The target is small ribosomal subunit protein uS8, from the PVC group of bacteria: MSLSDPIADLLTRIRNAKSARHRFVVFRPSKVKLAVIKVLQENGFVGECLVNEEKREARLFLKYANGREPVLKGLKRMSSPSARQYVGYLEIPIVYGGMGVAIVSTSKGIRDGKAARRDRLGGELLCVVW

The starting binder was a nanobody (VHH), numbered here sequentially along its chain: QVQLVESGGGLVQAGGSLRLSCVVSGSVSSDSYYGWYRQAPGKQRELVAAIFADGTTGYVDSVKGRFTISKDNAKKTVYLQMNSLKPEDTADYFCNLNHLYGRALDVWGQGTQVTVSS

Co-folded model of the target and the binder:
């Protein structure tokens, strides 16, 4: 298994688990992955993330409305190792009129686009979600 | 009909310990998992720890290293050992049972109150 893009791997695992209506997604945690997940949690897209440090395993609970409709509708990897995407704070996309979220890696850590713009921080556009 | 009954809550000083118990009655399928949730006044109920069917445990960051979830299959009891308690751990604590996959099972106990004083 190649892990040349661990963020893309995480997003793929989430997408597959959501499509299958699983209660949680299993993944190997890292500081970057957990920081991305924290942004998703703060924006209400996903539930709690449980970590087992002995197994180096994490389980992120997914949210569903009306019993079956995923709260997280979609995810798109933007920057990649082969084609990095950098934006200034004014160039951070507003996803679906603010209904979605851009996730940006800034010099002060990983932020959603609204927070990055407010703090005048640009950086690498990691992904967008809705 | 599965029922969950929590016990072990109470008043404790910061730095202290409590062990919560969740006694399970009825038939529980092998694809079920247990979670401990808590709800502080004015806040939403949040998951803090879970023990899955394969015995794997998991914790949220705010309780990692301080809380331990376990189960005793012979006693049909799920435990939450809470050490190094802080005032922010004050909440009603609930035991929850759910299925890993398939049709929803969402069984809750009535809760047990934990108050951590400074």
């Amino acid at each position: 298994m190649s892990l040349s893009d661990p963020i893309a791997d995480l997003l793929t695992r989430i997408r597959n688990a959501k499509s299958a209506r699983h209660r949680f997604v299993v993944f190997r945690p890292s500081k970057v992955k957990l920081a991305v997940i924290k942004v998703l949690q703060e924006n209400g897209f996903v539930g709690e993330c449980l970590v087992n440090e002995e197994k180096r395993e994490a389980r992120l609970f997914l949210k569903y409305a009306n019993g079956r409709e995923p709260v997280l509708k979609g995810l798109k990897r933007m920057s990649s190792p082969s084609a990095r995407q950098y934006v200034g704070y004014l160039e951070i996309p507003i996803v679906y009129g603010g209904m979605g979220v851009a996730i940006v890696s800034t010099s002060k850590g990983i932020r959603d686009g609204k927070a990055a713009r407010r703090d005048r921080l640009g950086g690498e556009l990691l992904c967008v979600v809705w | 009909q599965v029922q969950l009954v929590e016990s072990g809550g109470g008043l404790v000083q910061a730095g202290g310990s409590l062990r919560l118990s969740c006694v399970v009655s009825g038939s529980v399928s092998s694809d079920s998992y247990y979670g401990w949730y808590r709800q502080a006044p004015g806040k939403q109920r949040e998951l803090v720890a879970a023990i899955f069917a394969d015995g794997t445990t998991g914790y949220v960051d705010s309780v990692k290293g301080r809380f331990t979830i376990s189960k005793d299959n012979a006693k049909k009891t799920v435990y939450l050992q809470m050490n190094s308690l802080k005032p922010e751990d004050t909440a009603d604590y609930f035991c929850n049972l759910n299925h890993l996959y398939g049709r929803a099972l969402d069984v809750w106990g009535q809760g047990t109150q934990v108050t951590v004083s400074s």

The site spanned the target's strand residues Phe24, Glu48 to Asn52, Arg59 and Phe61, with His22 and Arg23 in a neighbouring loop. The binder's CDR2 and nearby framework met the strands, while CDR3 reached toward the loop. All structures and binding outcomes here were computed, and none was tested by experiment.

## Mutant 1: glycine 58 to threonine

Binder Gly58, in CDR2, lay in light contact with the target's Leu50 and Val51. Changing it to threonine was predicted to reduce affinity greatly.

No reliable pose emerged. Its neighbours Thr57 and Tyr59 had both hydrogen-bonded to the target through their backbones, so the chains probably ran too close here to admit a branched side chain.

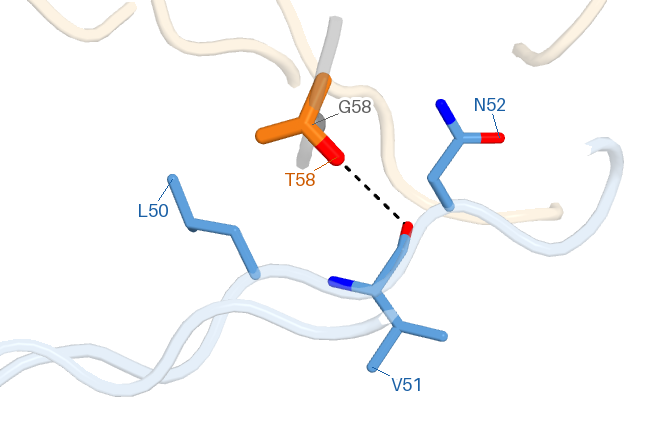
Glycine 58 to threonine near Leu50, Val51 and Asn52, with the old side chain gray, the new one orange and target residues blue. Dashes in these pictures mark polar contacts in a single prediction; the text follows the consensus of the predictions, so the two can differ.

## Mutant 2: glycine 102 to valine

Binder Gly102, in CDR3, only grazed the target's Arg23. The valine mutant was predicted to be a far stronger binder and became the running best.

Val102 made no steady contact itself. Elsewhere, binder Tyr33 met target Phe24, and binder Arg103 settled against Arg23 despite their like charges. The binder's Asp54 lost its salt bridge to Arg59, and its Tyr101 left His22. These contacts hardly explained the gain; valine may have restricted a flexible loop to a useful shape.

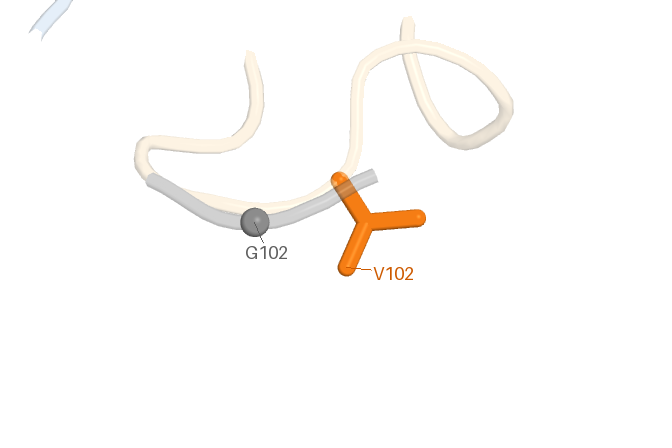
Glycine 102 to valine, with no target residue near enough to be drawn.

## Mutant 3: leucine 100 to isoleucine

Binder Leu100, in CDR3, rested against the target's Phe24. With isoleucine there, the computed verdict was a loss.

Ile100 kept that contact and added a backbone hydrogen bond to Arg23, while binder Asn98 and Tyr101 packed against Arg23 and His22, respectively. The contacts did not account for the loss, though branching next to the backbone may have suited this position poorly.

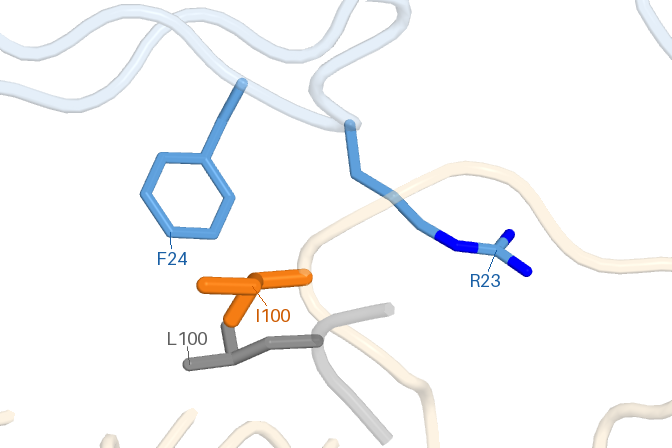
Leucine 100 to isoleucine beside target Arg23 and Phe24.

## Mutant 4: phenylalanine 52 to proline

Binder Phe52, in CDR2, lay against the target's Phe24, Leu50 and Arg59. The model suggested that proline left affinity far lower than before.

The complex had no dependable pose. Proline removed a broad aromatic surface and constrained the backbone, either of which could have undone the fit.

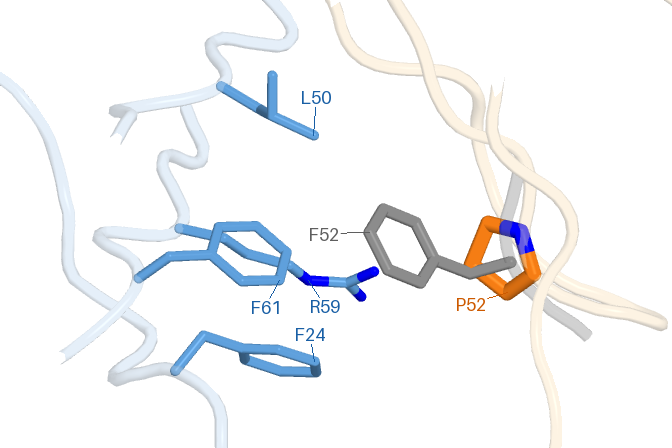
Phenylalanine 52 to proline, laid onto the earlier pose, with target Phe24, Leu50, Arg59 and Phe61.

## Mutant 5: phenylalanine 52 to valine

The same ring, bridging target Phe24, Leu50 and Arg59, was changed to valine. This binder was expected to bind far less avidly than the running best.

It took a different pose, with Val52 against the target's Tyr96. Together with the proline result, this suggested that a small hydrophobic side chain could not span the patch that the ring had covered.

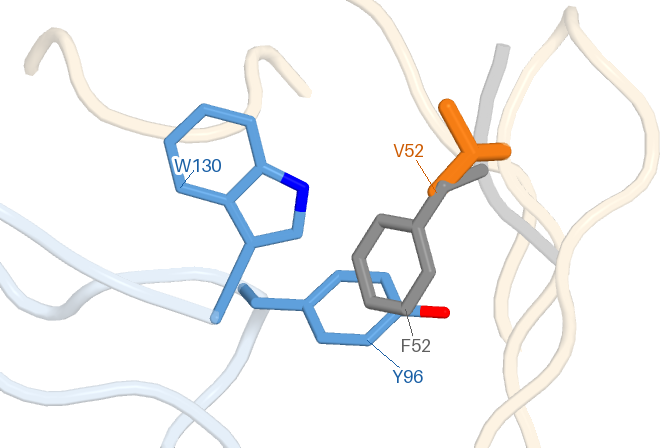
Phenylalanine 52 to valine near target Tyr96 and Trp130, with the old binder laid onto the new pose.

## Mutant 6: tyrosine 59 to glutamate

Binder Tyr59, in CDR2, shared a backbone hydrogen bond with the target's Val51. Glutamate in its place weakened predicted affinity.

Glu59 lost the bond and only brushed Cys49, Leu50 and Val51. Although the bond belonged to the backbone, the tyrosine ring may have helped hold that backbone in position.

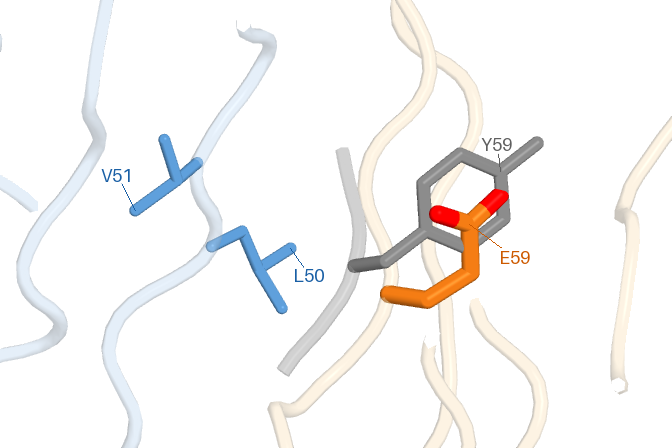
Tyrosine 59 to glutamate beside target Leu50 and Val51.

## Mutant 7: aspartate 106 to tyrosine

Binder Asp106, in CDR3, formed a salt bridge with the target's Arg23. Tyrosine was an affinity-reducing change in the model.

Tyr106 scarcely reached Arg23, and binder Arg103 also drew away from it. The Asp54 salt bridge returned, and binder Leu100 and Val102 gained backbone bonds to Arg23 and Arg21, respectively. These apparently did not make up for removing a negative charge near the target's basic loop.

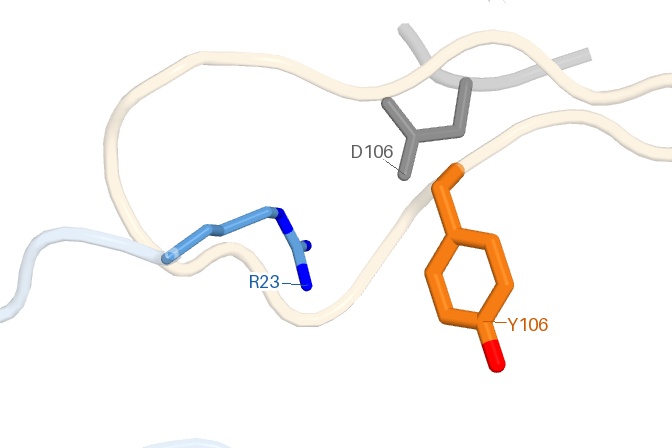
Aspartate 106 to tyrosine near target Arg23.

## Mutant 8: glycine 58 to alanine

Binder Gly58, lightly touching target Leu50 and Val51, received a single methyl group. The alanine mutant was predicted to be a far weaker binder than the running best.

Again no pose could be trusted. Even a methyl seemed too much, whether for lack of room or because the backbone needed a conformation that favors glycine.

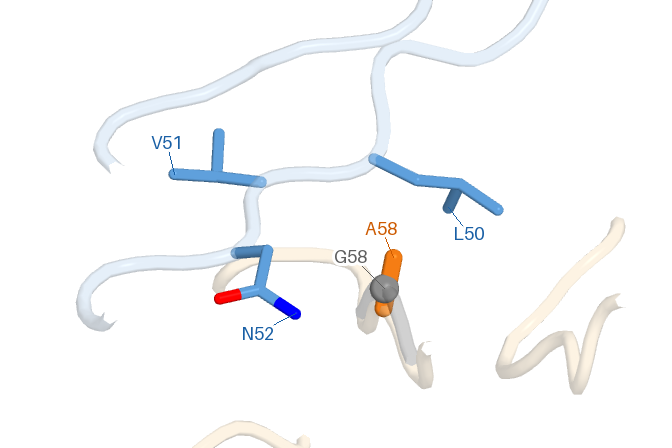
Glycine 58 to alanine beside target Leu50, Val51 and Asn52.

## Mutant 9: asparagine 98 to aspartate

Binder Asn98, in CDR3, hydrogen-bonded to the target's Arg23. For aspartate, the computed verdict was about neutral, and the running best stood.

Asp98 packed against Arg23 and formed a salt bridge with it. Binder Asp54 regained Arg59, and Leu100 gained contacts with His22 and Arg23, but Tyr33 and His99 lost theirs with Arg23. The gains and losses may simply have cancelled.

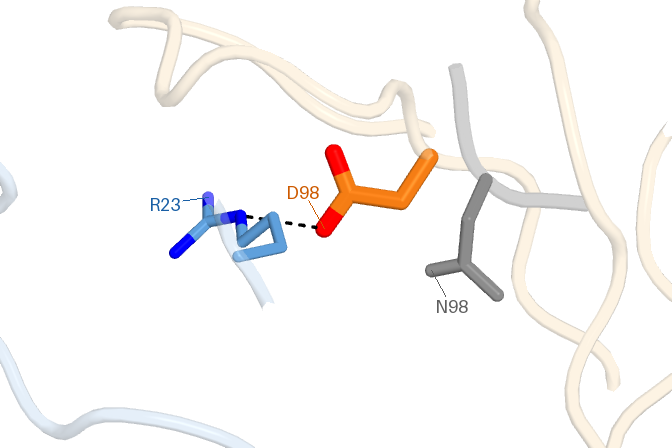
Asparagine 98 to aspartate beside target Arg23.

## Mutant 10: glycine 58 to leucine

Binder Gly58, close to target Leu50 and Val51, was changed to leucine. The model put affinity far lower than before.

It found no convincing pose. Hydrophobic neighbours might seem to invite leucine, but packing requires space, and there was probably none.

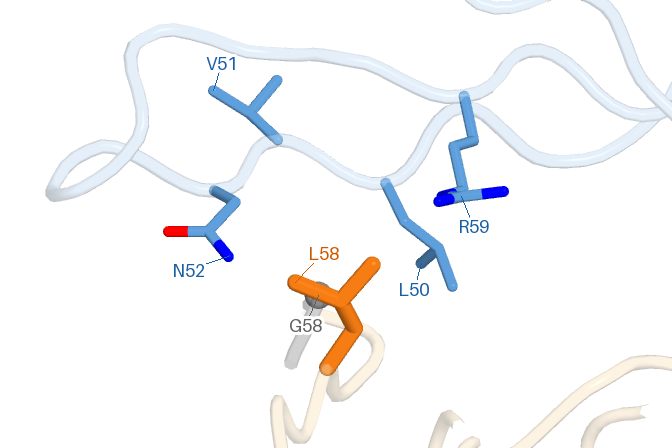
Glycine 58 to leucine among target Leu50, Val51, Asn52 and Arg59.

## Mutant 11: glycine 58 to arginine

Long, charged arginine replaced the glycine that skimmed target Leu50 and Val51. The binder was expected to bind much less avidly than the running best.

Its placement was again uncertain. Small, polar, hydrophobic and charged replacements had fared alike, which pointed to the presence of any side chain as the problem.

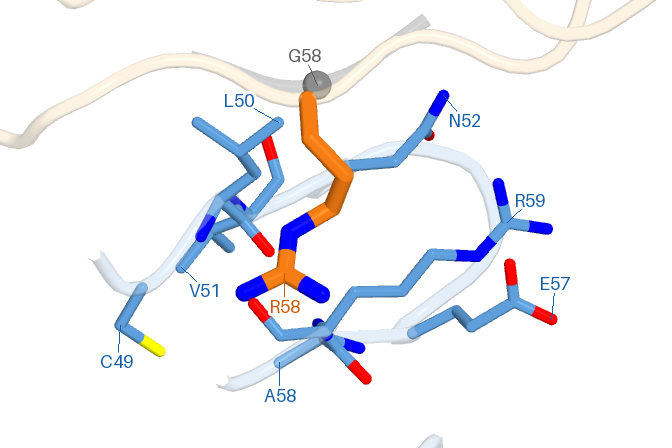
Glycine 58 to arginine, laid onto the earlier pose, with target Cys49 to Asn52 and Glu57 to Arg59.

## Mutant 12: leucine 100 to glutamate

Binder Leu100, packed against the target's Phe24, was changed to glutamate. This improved predicted affinity, and the mutant, which retained Val102, became the running best.

Glu100 still lay against Phe24 and added a backbone bond to Arg23. Binder Asp54 recovered its salt bridge to Arg59, Thr56 packed against Arg59, and Val60 met Leu50. Binder Arg103 no longer crowded Arg23 with its like charge, though Asp106 lost its salt bridge there.

Isoleucine had made the same direct contacts and fared worse, so the backbone bond alone was no explanation. Glutamate's flexible stem and negative charge probably suited the basic loop better, although Glu100 formed no salt bridge.

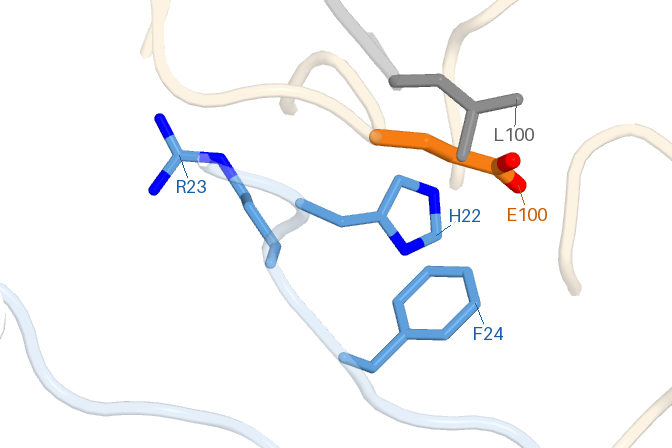
Leucine 100 to glutamate beside target His22, Arg23 and Phe24.

## Mutant 13: asparagine 98 to aspartate, with Glu100

Binder Asn98 now both hydrogen-bonded to target Arg23 and packed against it. In this background, aspartate was predicted to be an affinity-reducing change.

Asp98 again made a salt bridge, but lost the packing. With Glu100 nearby, another negative charge may have been unwelcome. A change that had been neutral earlier thus depended on its surroundings.

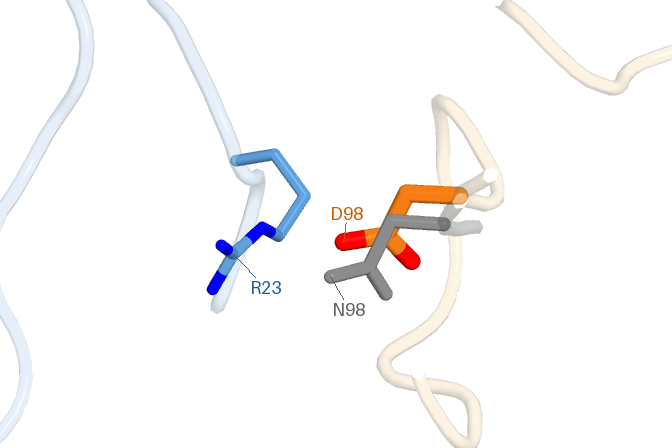
Asparagine 98 to aspartate in the Glu100 background, beside target Arg23.

## Mutant 14: arginine 103 to aspartate

Binder Arg103, in CDR3, hydrogen-bonded to target Arg23 through its backbone. The aspartate mutant was about level with the running best in predicted binding and was not carried forward.

Asp103 kept the bond, and binder Leu105 added its own backbone bond to Arg23. Reversing the charge probably mattered little because the contact did not use this side chain.

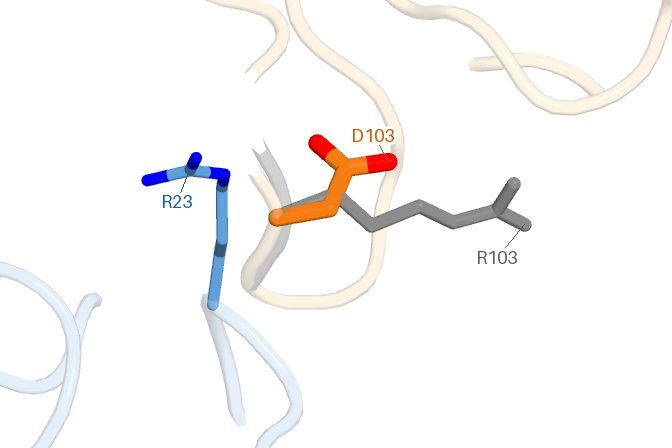
Arginine 103 to aspartate near target Arg23.

## Mutant 15: threonine 56 to serine

Binder Thr56, in CDR2, packed against the target's Asn52 and Arg59 and hydrogen-bonded to Lys55 and Arg59. For serine, the computed verdict was a loss.

Ser56 retained only the bond to Arg59. Threonine's methyl group had likely supplied the packing and helped orient the hydroxyl.

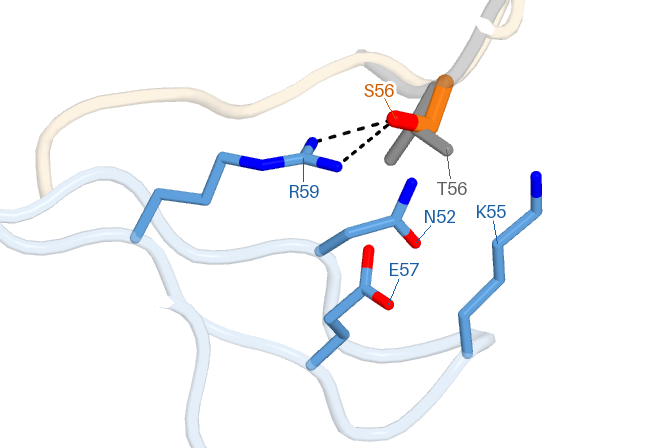
Threonine 56 to serine among target Asn52, Lys55, Glu57 and Arg59.

## Mutant 16: tyrosine 101 to asparagine

Binder Tyr101, in CDR3, leaned on the target's His22. The model suggested that asparagine left affinity lower than before.

Asn101 made only glancing contact with Ala20 through Arg23. Its short amide presumably could not replace a broad ring against histidine.

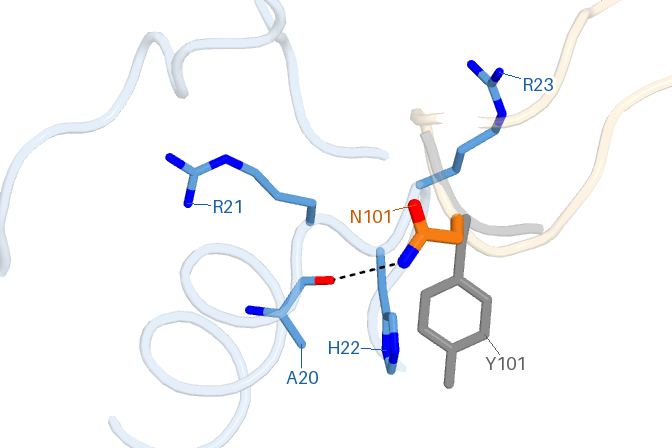
Tyrosine 101 to asparagine beside target Ala20, Arg21, His22 and Arg23.

## What the target wants

The best design was mutant 12, which combined glycine 102 to valine with leucine 100 to glutamate and was predicted, with a confidently modelled interface, to bind far better than the start: QVQLVESGGGLVQAGGSLRLSCVVSGSVSSDSYYGWYRQAPGKQRELVAAIFADGTTGYVDSVKGRFTISKDNAKKTVYLQMNSLKPEDTADYFCNLNHEYVRALDVWGQGTQVTVSS

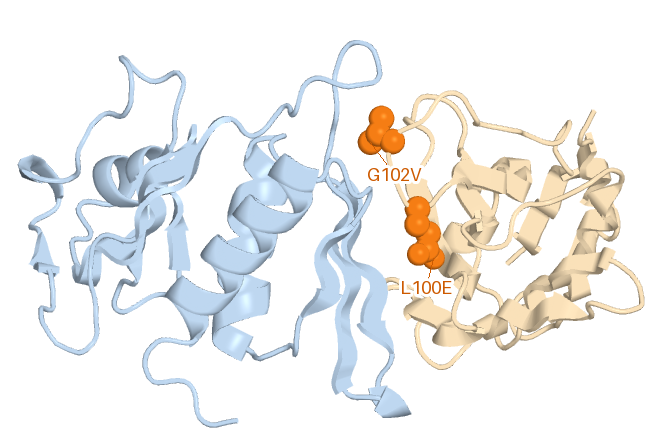
The final complex, with the target pale blue, the binder pale orange and the changed side chains as orange spheres.

Along the target's strands, the predictions favored preserving CDR2: aromatic Phe52 over Phe24, Leu50, Arg59 and Phe61, Thr56 beside Asn52 and Arg59, glycine at 58, and Tyr59 with its backbone paired to Val51. Binder Tyr33, Leu47 and Val60 added packing, while Asp54 and Lys64 formed salt bridges with target Arg59 and Glu53, though none of these five was varied.

At the target's basic loop, the predictions favored a CDR3 with neutral Asn98, glutamate at 100, an aromatic ring at 101 and valine at 102, which in the final model packed against Arg21, Arg23 and Tyr64. Binder position 103 tolerated either charge, and aspartate was preferred to tyrosine at 106.

The predictions argued most strongly against adding a side chain at binder position 58 or shrinking Phe52. They also discouraged trimming Thr56 or Tyr101, putting glutamate at 59 or isoleucine at 100, and pairing Asp98 with Glu100 for the sake of another salt bridge.